# Substitutions in a minibinder against a Micromonospora serine/threonine protein kinase

The target is a serine/threonine protein kinase from Micromonospora.

Target sequence: MRELPLDSAFVVFDAQDSGCVSYGVEVSGRRWFVKTATTVRSRRSLLRAARFHAAVRHPAIVRPQYVLDGPTLVYPWHDGSVLNHATVHGSDRSALYRFQQLPLRNVERAIDTILDAHLAVAAAGYVAVDLYDGWFLYDFRARRLRLIDLDEYRPGPFTLDTDRLPGSRRYMAP

Starting binder sequence: MTQEEIEKIGAELVEKLFGNGVVKKQALIIFRAIIKLIDSDYDEDDVSKLFNKFVKKYKKLVN

Here is the predicted structure of the unmutated complex.
């Protein structure tokens, strides 16, 4: 595997308050999204993201193809617009406003995709600590929603050995 | 209807359909994010029907 050409990236995302710097790079005609950590906190976040992506799979969840030293997470590049592009300078929600103008069935299908992905998350024993519209990538041409940059998921308590929830049945029974 | 009204409808449905604890907290986190995707110009009946479908789907598949 060759060194990534970060110094010739076609785009750099360095205005995030997460402590990560991300790059769009092209190697041999393929485009990649490369996420790097610059702090102890962001290094922990990328390690957590790598563990999550090893455990949870769904077609709408963009996962790294390579996890390199650093850690450095290397994702396939996908076309689309992030619905809320948030930086330390503010939020650009122009893609969100465009998305909201779509026919209701398109919005419903995208929401259904998010829910189905989170059922896969739950089935793998993970819980979302946060979720926001900055992790939604929407391809208006393909009409496809993808979840990107996921690093706020942790192993959760509802992956316990039991396949039942006796406590919740007792509380909910008339 | 306003975005605040949309958020209230979603939160009330989650409160009615989930008990306390981790499952309810997960449902609220997920639905708070998806509420942002809904145009405030939709009428209340359409929004309520949409949320009922998604809350019931999520509850069934998590349980």
């Amino acid at each position: 595997m060759r060194e990534l050409p970060l110094d010739s990236a076609f785009v750099v995302f360095d205005a995030q308050d997460s402590g990560c710097v991300s790059y769009g790079v092209e190697v041999s005609g393929r485009r990649w999204f490369v996420k790097t950590a610059t702090t102890v906190r962001s290094r922990r976040s990328l390690l957590r993201a790598a563990r999550f992506h090893a455990a949870v799979r769904h077609p709408a969840i963009v996962r790294p193809q390579y996890v390199l030293d650093g850690p450095t997470l290397v994702y396939p590049w996908h076309d689309g617009s992030v619905l809320n592009h948030a930086t330390v300078h503010g939020s650009d929600r122009s893609a969100l406003y465009r998305f909201q103008q779509l026919p209701l069935r398109n919005v419903e299908r995208a929401i259904d995709t998010i829910l189905d992905a989170h059922l896969a998350v739950a089935a793998a024993g993970y819980v979302a600590v946060d979720l926001y519209d900055g992790w939604f990538l929407y391809d208006f041409r393909a009409r496809r929603l993808r979840l990107i940059d996921l690093d706020e998921y942790r192993p959760g308590p509802f992956t316990l050995d039991t396949d039942r929830l006796p406590g919740s049945r007792r509380y909910m029974a008339p | 209807m306003t975005q605040e009204e949309i958020e209230k409808i979603g939160a009330e449905l989650v409160e009615k359909l989930f008990g306390n604890g981790v499952v309810k907290k997960q449902a609220l986190i997920i639905f708070r994010a998806i509420i942002k995707l809904i145009d405030s110009d939709y009428d209340e009946d359409d929004v309520s029907k949409l949320f009922n479908k998604f809350v019931k789907k999520y509850k069934k598949l998590v349980n």

All structures and effects on binding described here are computed predictions, not measurements.

Step 1. N20D+V47I+K57Y+L61I raises predicted affinity over the starting design and becomes the current lead. In binder helix 3, K57 forms salt bridges with target D112 and D116, whereas Y57 lies against target L115, H118 and L119. Covering this largely nonpolar patch with a ring may be worth more than the charge pairs, although the substitution is not tested alone. Binder I61 only grazes the target, and positions 20 and 47 make no lasting contact.

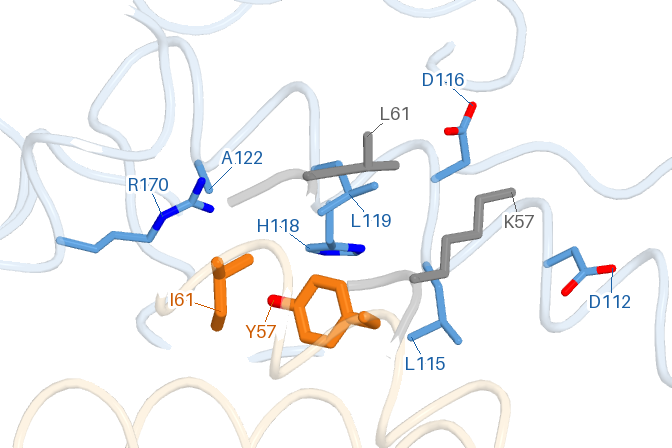
K57Y and L61I, with old side chains in gray, new ones in orange and target residues, including D112, L115, D116, H118 and L119, in blue. Dashes in these pictures mark polar contacts in a single prediction; the description keeps to bonds found in a majority of the models.

Step 2. With L50F+I61V, predicted binding is essentially unchanged, and the current lead stays. Binder F50 keeps the leucine's contacts with target L104, E108 and I111 and adds V107, suggesting room for a larger hydrophobic group. Binder V61 rests on target A122, while binder L37 loses target F99.

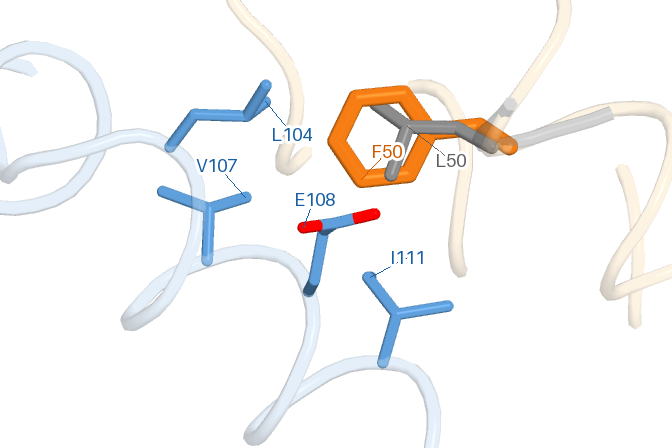
L50F with target L104, V107, E108 and I111.

Step 3. I34L+Y42L+D46N+K53R ranks about level with the current lead and is not kept. Binder L34 reaches target I111 and L115 as well as I114, and binder R53 adds a salt bridge to target E108 beside that to D112. Losses may offset these gains: binder L42 only brushes target L104, and binder L50 leaves target I111.

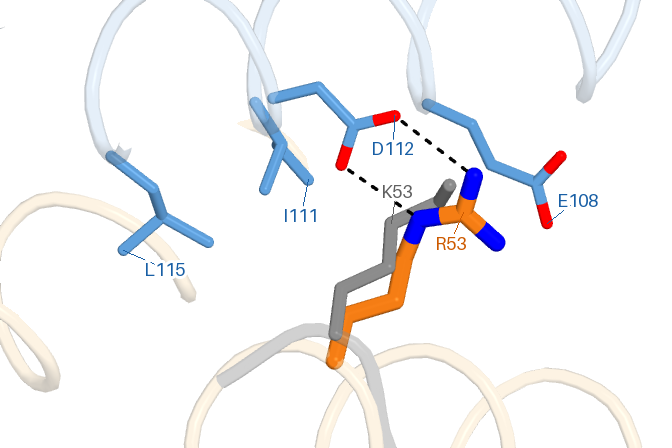
K53R with target E108, I111, D112 and L115.

Step 4. Predicted affinity falls sharply with G19K+V23D+I34A+D46K. The variant cannot be placed reliably on the target, so only the old contacts offer clues. Binder I34 sits against target I114 and binder D46 against target L104, while positions 19 and 23 have no stable partner. Alanine at 34 plausibly leaves a gap in the hydrophobic interface, but the other substitutions may contribute.

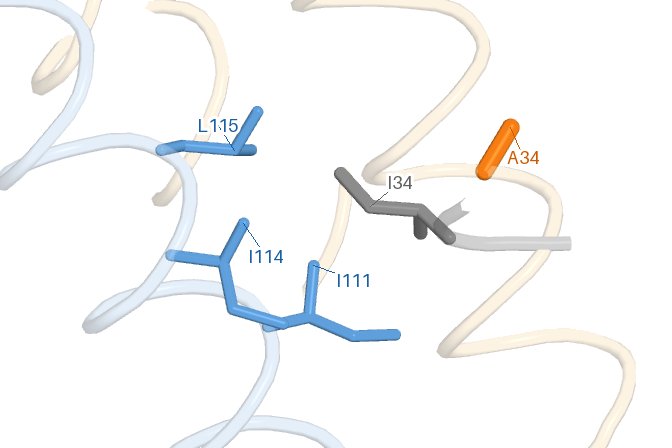
I34A laid onto the earlier design's pose, with target I111, I114 and L115.

Step 5. I34P+Y42L+Y57L+K60E is expected to be a weaker binder than the current lead. Binder P34 still meets target I114, but proline lacks a backbone NH and may strain helix 2. Binder L57 keeps target L115 and L119 but loses H118, and binder E60 makes only marginal contact with target L119. Binder L42 remains on target L104.

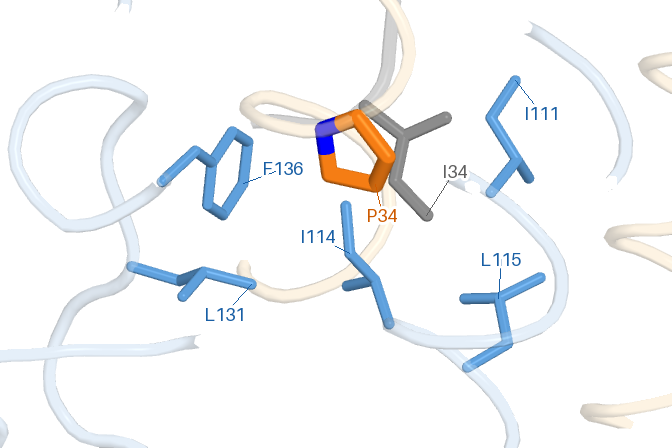
I34P with target I111, I114, L115, L131 and F136.

Step 6. L37Y+N63L ranks far lower, and no dependable binding pose emerges. In the current lead, binder L37 nestles among target L83, F99 and F136, whereas the binder's terminal N63 makes no persistent contact. The likelier cause is therefore tyrosine, whose ring and hydroxyl may be too bulky and polar for this pocket.

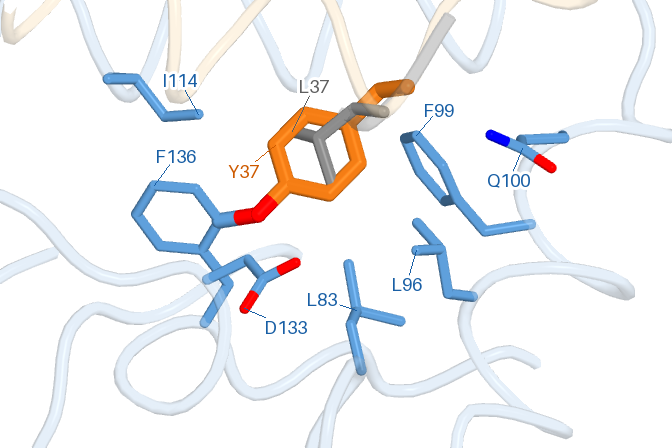
L37Y with target residues including L83, F99, D133 and F136.

Step 7. Predicted binding is reduced by I29E+F54I. Binder I29 lies against target A128 and D130, and glutamate there brings a negative charge close to that aspartate, probably causing repulsion. The binder shifts, and its D39 loses a hydrogen bond to target Q101. Binder position 54 only skims target L115 with either side chain.

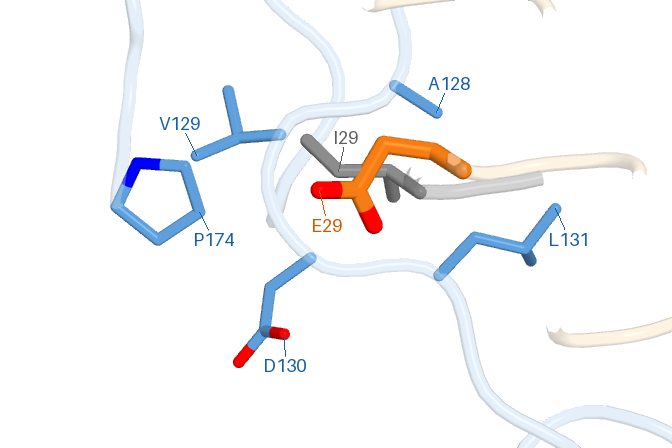
I29E with target A128, V129, D130, L131 and P174.

Step 8. With F18L+Y57K+I61E, predicted affinity decreases. Binder K57 regains a salt bridge to target D116 and keeps L115, but gives up H118 and L119, consistent with a ring suiting this patch better. The pose also shifts, and binder E61 sets a charged side chain against nonpolar target L119. Binder position 18 stays out of the interface.

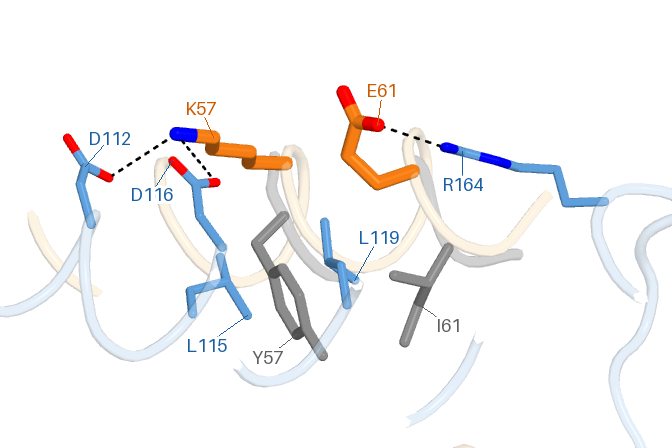
Y57K and I61E, with the old binder laid onto the new pose, near target D112, L115, D116 and L119.

Step 9. V22D+S48L+Y58Q ranks higher and is carried forward as the current lead. Binder V22 rests on target P157, whereas D22 only brushes P157 and F158, and binder positions 48 and 58 have no steady partner before or after. Elsewhere, binder I29, K53 and Y57 pick up target V129, L115 and D116, respectively, while other contacts lapse. The contacts do not clearly explain the gain.

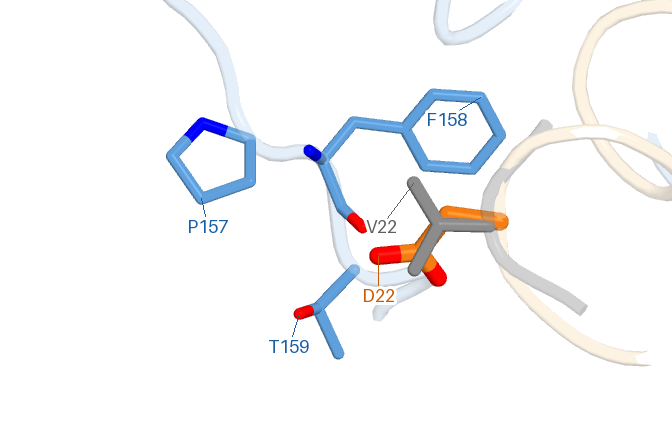
V22D, with the old binder laid onto the new pose, near target P157, F158 and T159.

Step 10. K36L+L37I+K53Q+F54W lowers predicted affinity. Binder Q53 replaces the salt bridge to target D112 with hydrogen bonds to D112 and the E108 backbone, and a neutral amide may suit this acidic stretch less well. Binder L36 meets target Y132 and D133, while the backbone hydrogen bond to target Q100 passes from binder position 36 to I37. Despite its size, binder W54 hardly reaches target L115. No single cause can be separated.

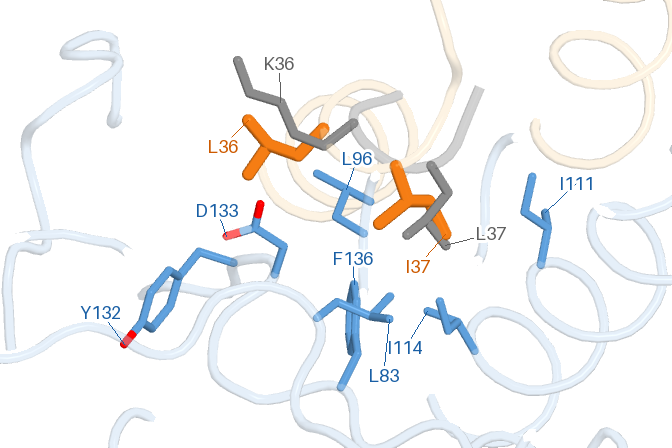
L37I and K36L with target residues including L96, Y132, D133 and F136.

Step 11. Predicted binding is improved by V14I+G21P, and this variant becomes the current lead. Neither position makes sustained contact with the target, though binder K36 now reaches target D133. Isoleucine may adjust the packing of binder helix 1, and proline may stiffen the start of helix 2, where it is more easily accommodated than in mid-helix. The contacts cannot confirm either idea.

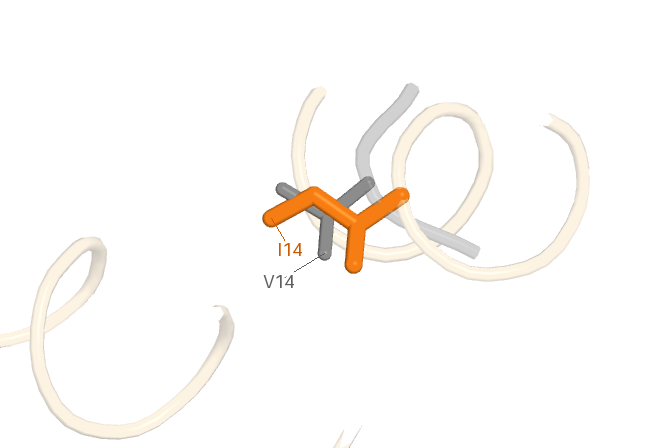
V14I, with no target residue close enough to be drawn.

Step 12. Y57N+Q58M ranks lower than the current lead. Binder Y57 spans target L115, D116 and L119, but the shorter, polar asparagine retains only L115. Binder M58 lacks the glutamine's glancing contact with target L115, and binder K53 loses that partner too. Reduced coverage of the target helix is a likely explanation.

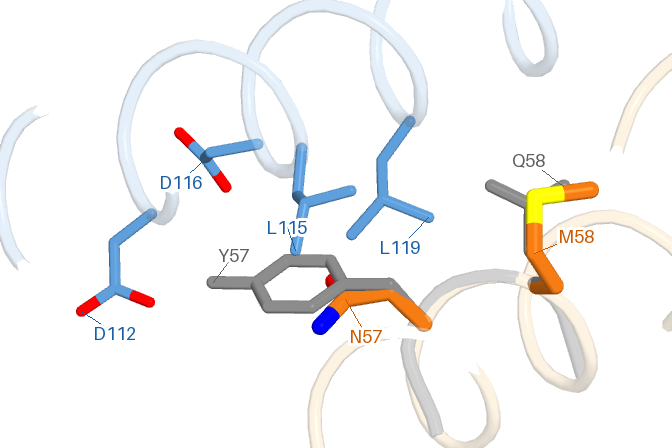
Y57N and Q58M with target D112, L115, D116 and L119.

Step 13. I29R+D46Y is expected to be a much weaker binder. Binder I29 lies along target A128, V129, D130 and L131, whereas arginine hydrogen-bonds to the backbone of A128 and V129 and leaves D130 and L131. Binder Y46 keeps target L104 and hydrogen-bonds to target E108, which binder L50 no longer touches. The new polar bonds apparently fail to make up for the lost packing.

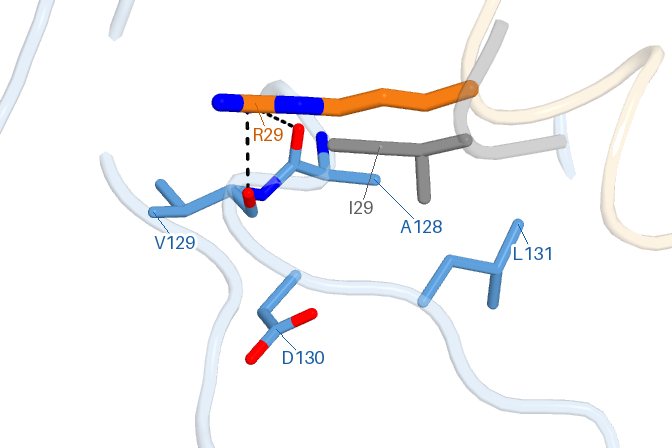
I29R with target A128, V129, D130 and L131.

Step 14. For F54L+Y57K+Q58Y, predicted affinity decreases steeply. Binder K57 pairs with target D112 and D116 but abandons L115 and L119. Binder L54 now meets target I111 and L115, and binder Y58 meets target L119, yet these contacts seem unable to stand in for Y57. Loss of the salt bridge between binder K49 and target E108 may add to the cost.

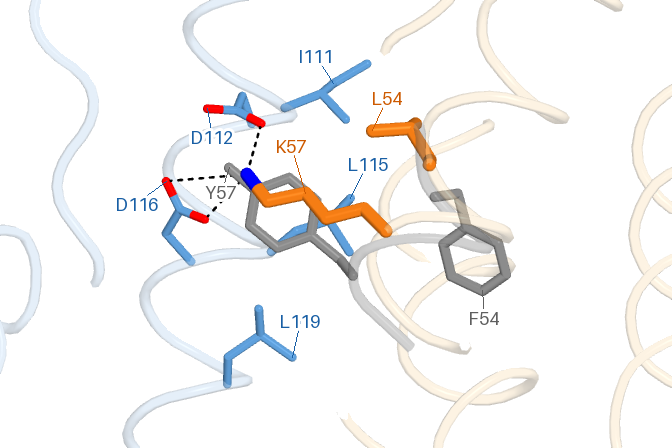
Y57K and F54L with target I111, D112, L115, D116 and L119.

Step 15. D22N+I30E+I38A+L50E ranks far lower, and its position on the target is uncertain. In the current lead, binder I30 contacts target H118 and binder L50 contacts target E108 and I111, while binder D22 and I38 touch only lightly. The glutamates would put charge into closely packed sites, and the one at position 50 could also repel target E108.

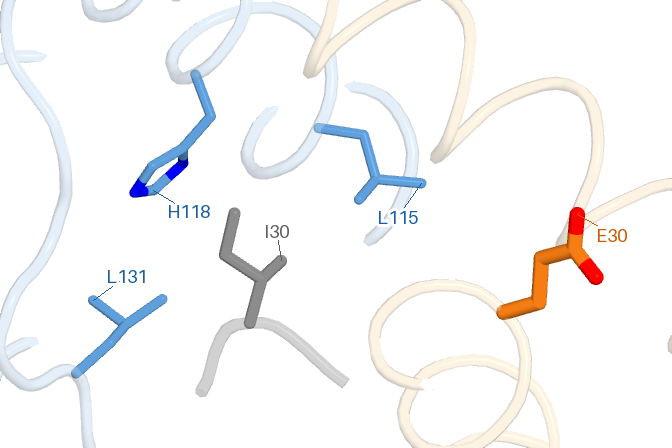
I30E laid onto the earlier design's pose, with target L115, H118 and L131.

Step 16. Predicted binding is greatly reduced with D22E+I34L+L37E+L50M. Binder E37 keeps target F136 but loses F99 and I111, and its carboxylate approaches target D133, a probable source of repulsion. Binder M50 trades target E108 and I111 for L104, and binder E22 rests on target P157. I34L broadens its contacts as in step 3, where the combination is tolerated, so it seems a less likely cause.

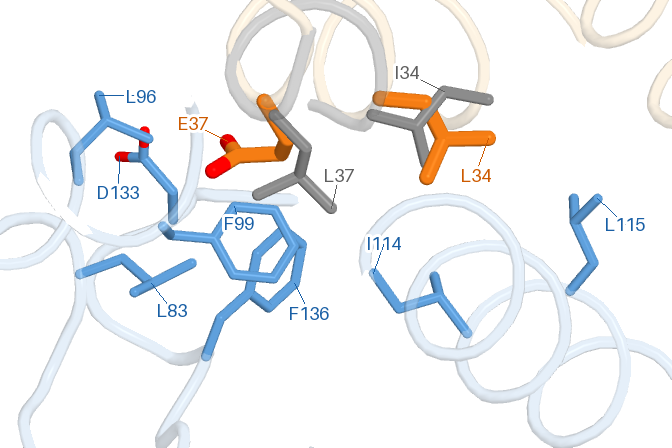
L37E and I34L with target residues including F99, I114, L115, D133 and F136.

The best design overall is the lead from step 11, which ranks far higher than the start and has a confidently predicted interface. It carries V14I+N20D+G21P+V22D+V47I+S48L+K57Y+Y58Q+L61I, accumulated in steps 1, 9 and 11.

Final binder sequence: MTQEEIEKIGAELIEKLFGDPDVKKQALIIFRAIIKLIDSDYDEDDILKLFNKFVKYQKKIVN

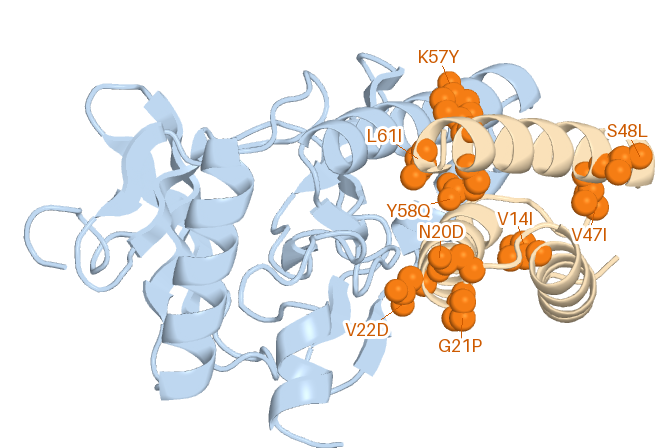
The final complex, with the target in pale blue, the binder in pale orange and side chains that differ from the start as orange spheres.

Because every step combines substitutions, preferences at single positions are inferences. On binder helix 2, the predictions favor an aliphatic face: I29 along target residues 128 to 131, I30 on target H118, A33 on target L131 and F136, isoleucine or leucine at 34 on target I114, and L37 among target F99, I111 and F136. Hydrogen bonds from binder Q26 to the target A128 backbone and from the binder K36 backbone to target Q100 flank this face.

On binder helix 3, they favor leucine or phenylalanine at 50 against target I111, positive side chains at 49 and 53 opposite target E108 and D112, and tyrosine at 57 across target L115 and L119, with binder K60 and I61 also covering L119. Substitutions outside the interface can help too. The predictions disfavor binder variants with charge at 29, glutamate at 30, 37 or 50, tyrosine at 37, alanine or proline at 34, or a nonaromatic residue at 57, even when the change adds salt bridges or hydrogen bonds.